# Substitutions in a nanobody against a branched-chain amino acid ABC transporter substrate-binding protein

The starting design was a 122-residue nanobody that laid all three CDRs against a largely helical face of its target, a branched-chain amino acid ABC transporter substrate-binding protein. All structures and binding outcomes here were computed, not measured.

Target sequence: MSIEDTNKIDMIGILKNNESVISLGITDHLSWNDEINNHLFLLQEKINSYLRFIESGEIYESFPTAKGKVDFLIEVFFQYKIPQECINFLDKVNELLSSTNIRLRYEETDNC

Starting nanobody: EVQLVESGGGVVQPGGSLRLSCAASGFTIRLSNMYWYRQAAGIERELIASINARGKINYADSVKGRFTISRDNSENTMYLQMNSLRAEDTGLYYCVKKSLMLTGRLETGDVWGQGTLVTVSS

Numbering is sequential along each chain, with no antibody scheme. In CDR1, T28 paired its backbone with that of target E55, and L31 nestled against target I54, V70 and F72. CDR2 covered the target loop at S99 and T100. In CDR3, K97 formed a salt bridge with target E55, while L100, M101, L102 and L106 spread across the helices.

Each variant was built on and compared with the best design so far, called the template.

## L100V

Binder L100 rested against target E55, L97 and T100. Carrying L100V, the nanobody was predicted to attach less firmly, so leucine stayed. Valine touched target L51 and E55 but no longer reached L97 or T100. The shorter, branched side chain probably spanned this surface less well, despite new contacts from binder F27 and T103.

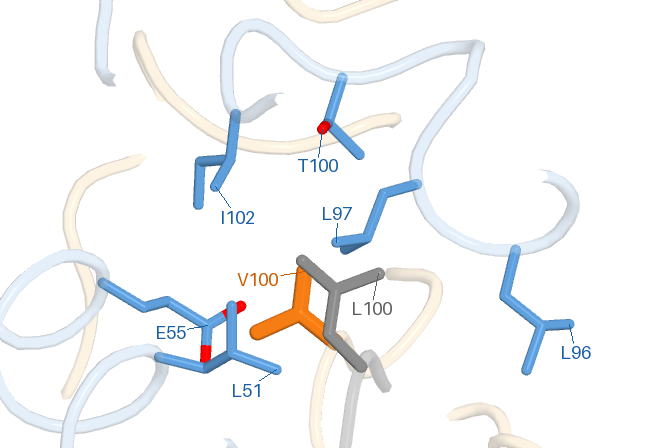
L100V, with the old side chain gray, the new one orange, and target residues including L51, E55, L97 and T100 blue. The close-ups each come from a single predicted structure, whose polar contacts are dashed; the discussion ignores those that don't recur across predictions.

## T103V

T103, in CDR3, only grazed target Q44. The calculations left binding about unchanged by T103V, and the template was retained. Valine made the same glancing contact, suggesting that the threonine hydroxyl contributed little.

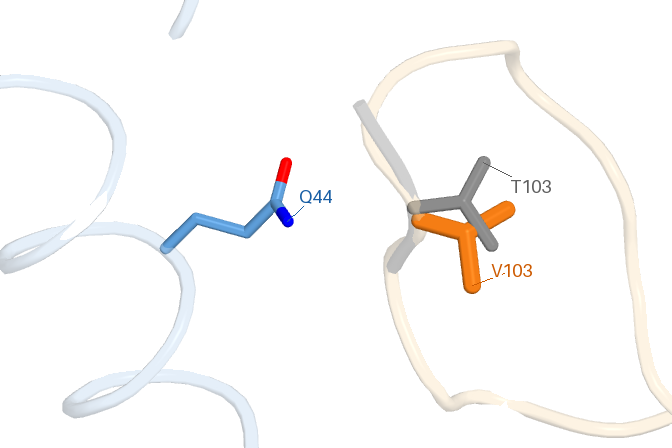
T103V beside target Q44.

## R54E

R54, in CDR2, lay over target S99 and T100 and hydrogen-bonded to the T100 backbone. With R54E in place, predicted binding fell, and the substitution was dropped. Glutamate lost those contacts and merely brushed target N101. It is shorter than arginine and cannot donate a hydrogen bond to a backbone carbonyl, which may have left it poorly suited to covering this loop.

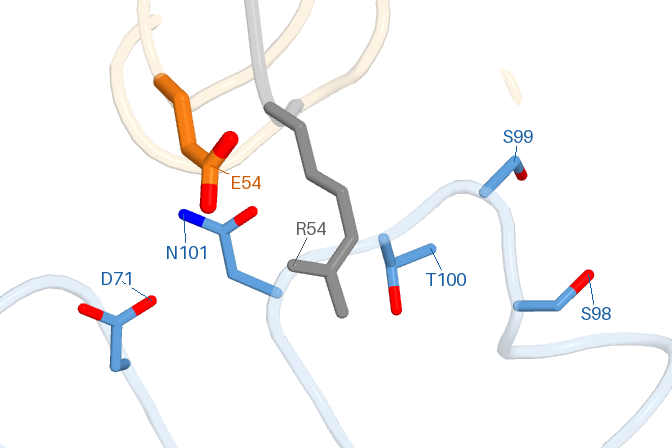
R54E with target D71 and S98 through N101.

## F27K/K97H/L100T

Binder F27 skimmed target E55 and S56, K97 held the salt bridge to E55, and L100 contacted E55, L97 and T100. The predicted interface for F27K/K97H/L100T was far worse than the template's, and the variant was discarded. It could not be placed reliably on the target. Disturbing both charge pairing and packing around target E55 was a plausible cause, though no single substitution could be blamed.

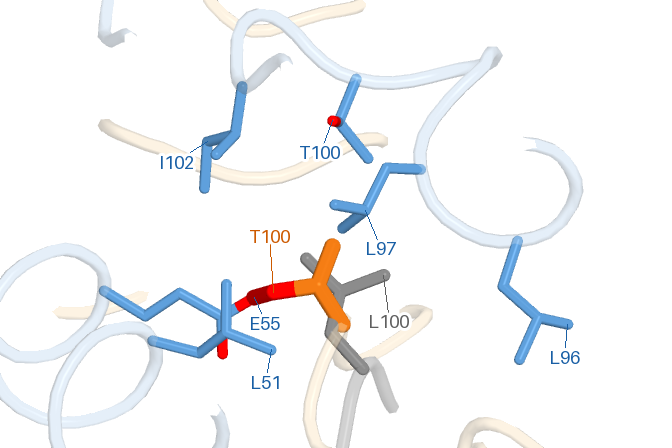
The L100T substitution among target L51, E55, L97 and T100.

## A53S

Binder A53 sat against target T100. Between the template and the A53S variant, neither was clearly the better predicted binder, so alanine remained. Serine exchanged that packing for a hydrogen bond to the target N101 backbone, while binder R54 came near the similarly charged target R103. These small gains and costs may have cancelled.

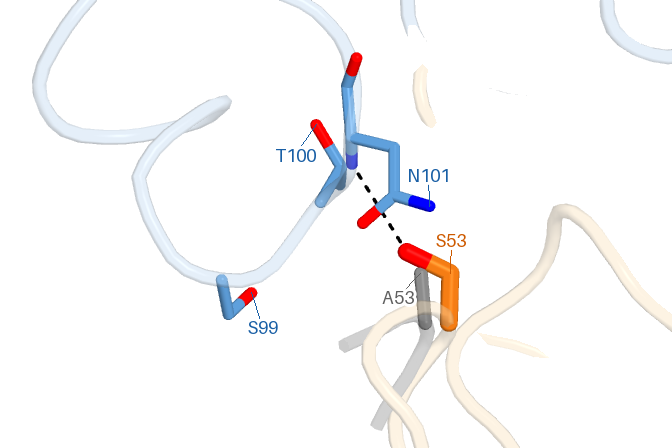
A53S beside target S99, T100 and N101.

## K98E

K98, in CDR3, made only marginal contact with target E55. Set against the template, the K98E variant ranked higher for predicted binding and became the new template. Glutamate was just as peripheral, although binder F27 now leaned on target E55. Direct contacts at position 98 did not explain the gain; reversing the charge beside binder K97 may have helped the loop settle.

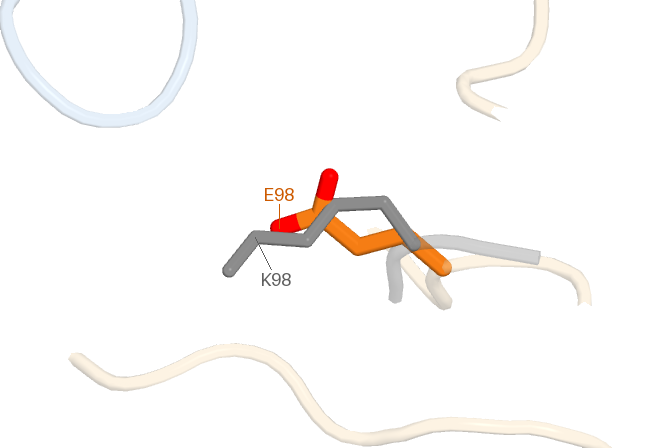
K98E, with no target residue close enough to be drawn.

## T28V/N52D/M101I

Binder T28 shared a backbone hydrogen bond with target E55, N52 touched target S99, and M101 lay across target N48 and R52. Carrying T28V/N52D/M101I, the nanobody was expected to hold on more firmly, and all three substitutions were carried forward. V28 and D52 preserved their predecessors' contacts, while I101 kept only target R52. Nothing in these contacts accounted for the improvement, and the credit could not be divided.

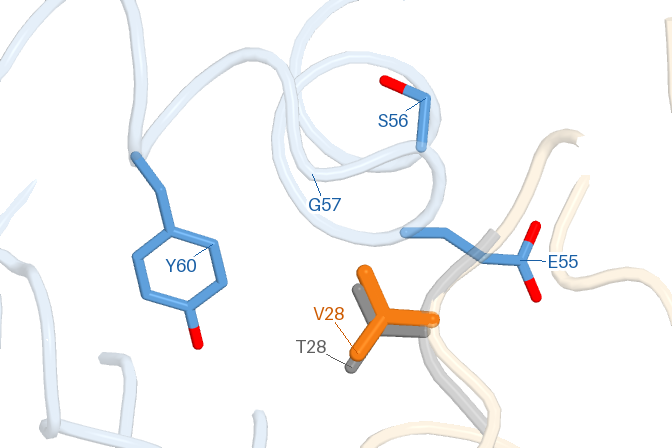
The T28V substitution near target E55, S56, G57 and Y60.

## G104P

G104, in CDR3, scarcely reached target Q44. G104P was predicted to leave binding about the same, so the template stood. Proline also stayed at the margin, although binder I101 picked up target N48 and the binder L102 backbone gained a hydrogen bond to Q44. The loop apparently accepted a more rigid residue, but the extra contacts brought no clear benefit.

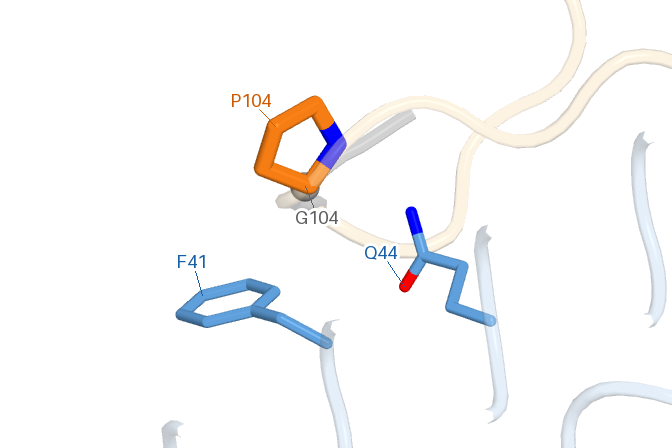
G104P with target F41 and Q44.

## V28I/D52N/R54L

Binder V28 paired with the target E55 backbone, and D52 touched target S99. Binder R54 covered target S99 and T100, hydrogen-bonded to the S98 and T100 backbones, and sat near R103. With V28I/D52N/R54L in place, modelled binding stayed roughly level, and the template was kept.

I28 retained the backbone bond and added target G57, N52 still touched S99, and L54 lay along target S99, T100 and N101. Binder R30 and I101 also gained contacts. Leucine's packing and the relief of charge repulsion may have offset the lost arginine hydrogen bonds, though the accompanying substitutions could also have compensated.

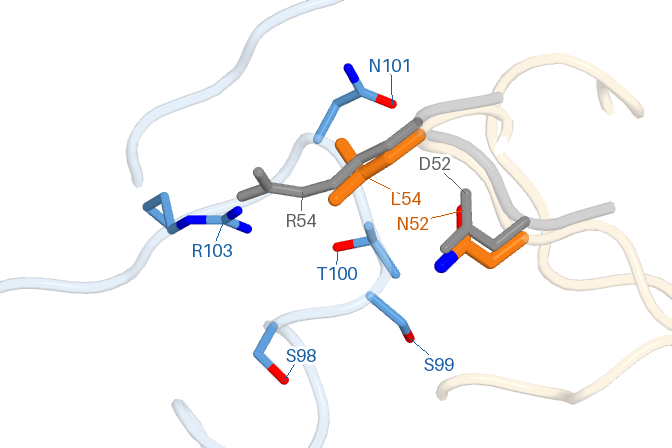
R54L and D52N with target S98 through N101 and R103.

## I29V/G104P/T108L

Binder I29 and T108 had no persistent target contacts, and G104 only brushed target Q44. The computed interface for I29V/G104P/T108L was better than the template's, and this variant took its place.

L108 now reached target L96, while V29 stayed off the target and P104 remained marginal. The binder L100 backbone gained a hydrogen bond to target E55, and I101 met target N48, although packing was lost between K97 and target E55 and between L100 and target T100. The new leucine pair was an attractive explanation, since G104P alone had been neutral, but T108L was never tested separately.

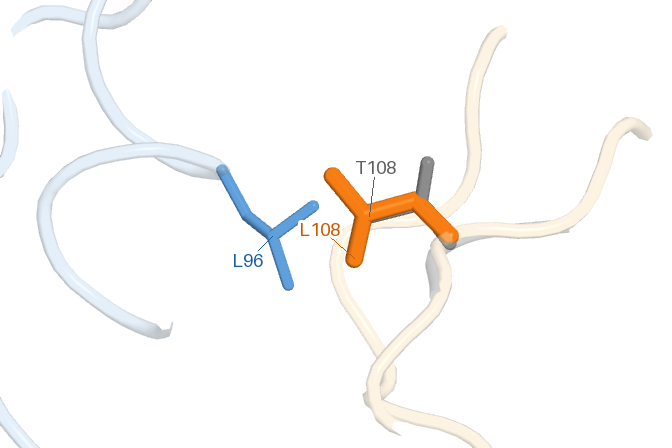
The T108L substitution beside target L96.

## R30W/A53L/L100K

Binder R30 touched target V70, A53 paired with the target S99 backbone and rested on T100, and L100 engaged target E55. Of the template and the R30W/A53L/L100K variant, the template was by far the better predicted binder and was retained.

W30 contacted target Y60 and V70, L53 moved to target N101, and K100 left E55 for target T100 and I102. Binder R54 found a salt bridge with target D71, but L31 lost target I54 and F72, and N33 lost its bond to S99. This suggested a shifted pose, perhaps from added bulk in CDR1 or CDR2, or from charge in a mostly nonpolar site.

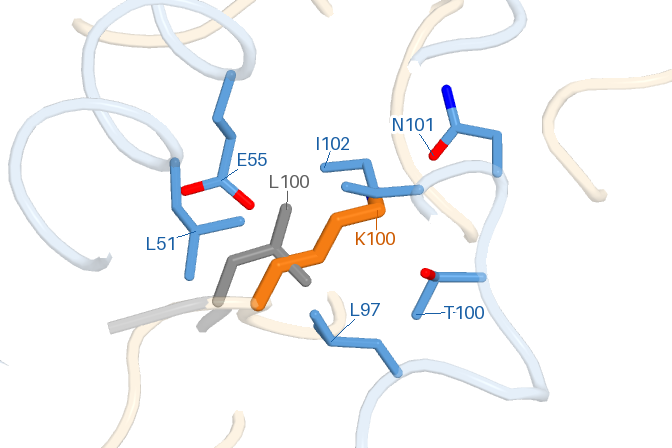
The L100K substitution among target L51, E55, L97, T100 and I102.

## L106G

L106, in CDR3, lay against target F89 and K92. Compared with the template, the L106G variant ranked about equally for predicted binding and was not adopted. Glycine made a backbone hydrogen bond to target K92, while binder L102 lost its packing against target N48 and L51. Either the leucine at 106 contributed little or the new bond made up for it.

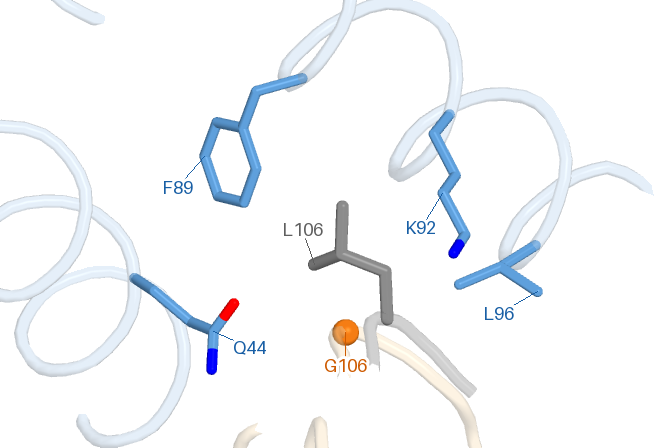
L106G with target Q44, F89, K92 and L96.

## V28N/N33L/L102Y

Binder V28 bonded to the target E55 backbone, and N33 to target S99. Binder L102 fitted among target Q44, N48, L51 and V93, with its backbone hydrogen-bonded to the first two. Carrying V28N/N33L/L102Y, the nanobody was predicted to attach far less firmly, and the variant was set aside. No dependable pose emerged. Tyrosine may have been too large for the leucine site, and L33 could not make a side-chain hydrogen bond, but the three effects were inseparable.

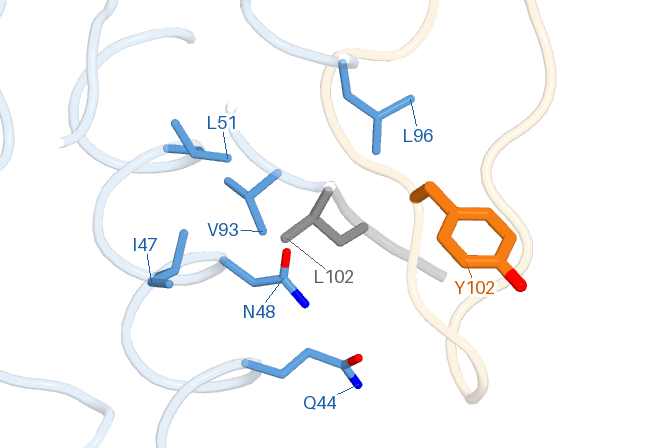
The L102Y substitution among target Q44, I47, N48, L51 and V93.

## R54Y

Binder R54 lay on target S99, near R103, and bonded to the S98 and T100 backbones. In the calculations, R54Y weakened binding greatly, so arginine stayed. Tyrosine instead hydrogen-bonded to target D71 and leaned on N101, while binder D52 and A53 lost their packing on target S99 and T100, respectively. The rigid ring probably displaced CDR2, whereas arginine and the smaller leucine had both been able to lie along S99.

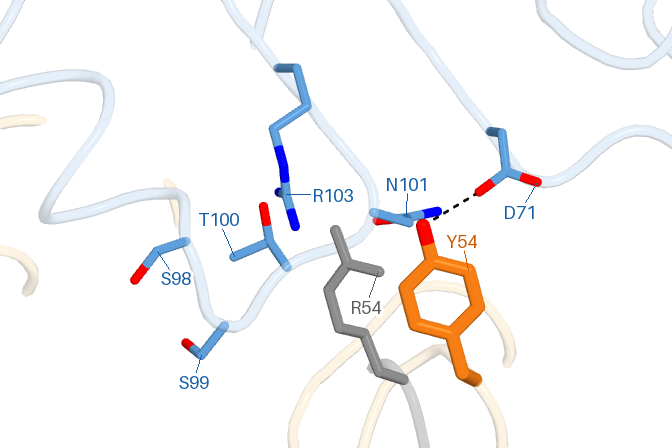
R54Y with target D71, S98 through N101, and R103.

## L31Q

Binder L31 occupied the hydrophobic patch formed by target I54, V70 and F72. With L31Q in place, predicted binding fell sharply, and leucine was kept. Glutamine hydrogen-bonded to target Y60 and N101 and touched Y60 and F72, but gave up I54 and V70. CDR2 again lost packing on target S99 and T100 as binder R54 paired with target D71. The new polar bonds apparently could not repay the loss of hydrophobic burial.

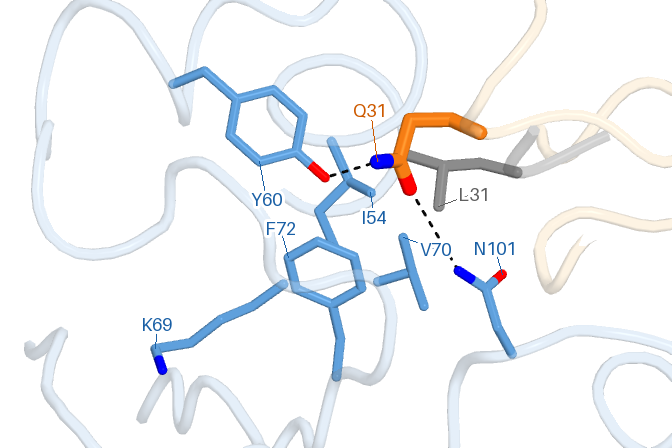
L31Q among target I54, Y60, V70, F72 and N101.

## F27W/L31I/A53L

Binder F27 rested on target E55, L31 on target I54, V70 and F72, and A53 against target S99 and T100. The modelled interface for F27W/L31I/A53L was far poorer, leaving the template unchanged. W27 still touched E55, I31 traded target F72 for E55, and L53 contacted target T100 and N101 without the S99 backbone bond. Binder D52 also lost S99, and R54 its bond to target S98. Crowding at position 53 was plausible, since both variants containing A53L fared badly, but neither isolated it.

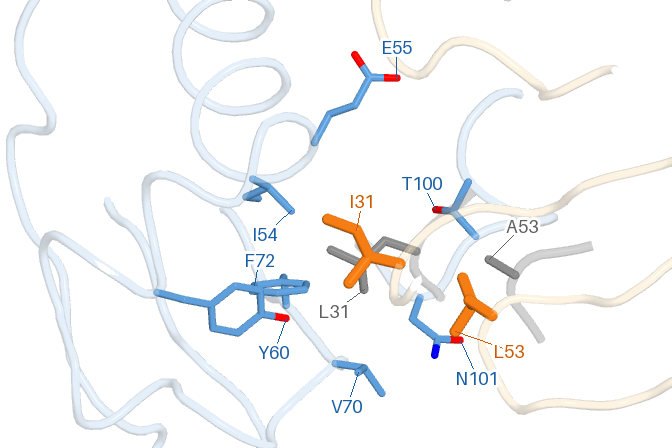
L31I and A53L with target I54, E55, V70, F72, T100 and N101.

## The resulting design: T28V/I29V/N52D/K98E/M101I/G104P/T108L

The best design combined K98E, T28V/N52D/M101I and I29V/G104P/T108L. Its interface was modelled with confidence, and its predicted binding was far better than that of the starting nanobody.

Final nanobody: EVQLVESGGGVVQPGGSLRLSCAASGFVVRLSNMYWYRQAAGIERELIASIDARGKINYADSVKGRFTISRDNSENTMYLQMNSLRAEDTGLYYCVKESLILTPRLELGDVWGQGTLVTVSS

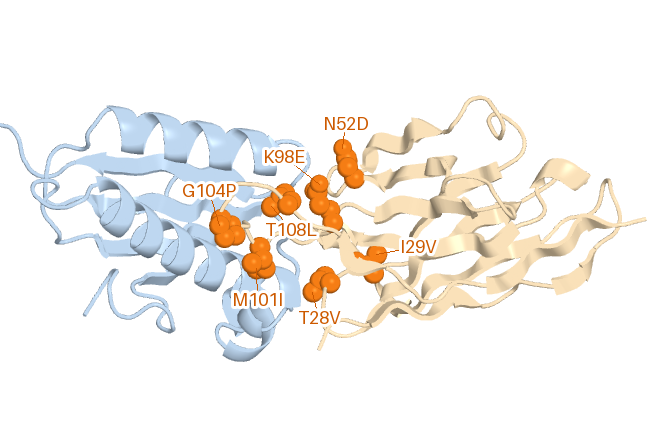
The final complex, with the target pale blue, the binder pale orange, and side chains that differ from the start as orange spheres.

## What this target wants from a binder

The predictions favored well-fitted aliphatic side chains on the target's nonpolar patches. The clearest cases were binder L31, against target I54, V70 and F72, and L100, beside target E55. Binder L102 also looked central, although it was changed only alongside other residues. L108 on target L96 belonged to an improved combination, while positions 103, 104 and 106 tolerated the substitutions tried.

The favored polar contacts centered on target E55, held by binder K97 and the backbones of residues 28 and 100, and on target S98 to T100, held by binder N33 and CDR2. That stretch suited a small residue at binder position 53 and arginine at 54, with leucine a possible alternative to the arginine. Glutamate was preferred to lysine at binder position 98, despite little direct contact.

The predictions argued against glutamine at 31, valine at 100, and glutamate or tyrosine at 54, and less directly against extra bulk at 53 or 102. Above all, they favored keeping CDR2 seated on target S99 and T100: every variant in which residue 54 bonded to target D71 was predicted to bind far worse.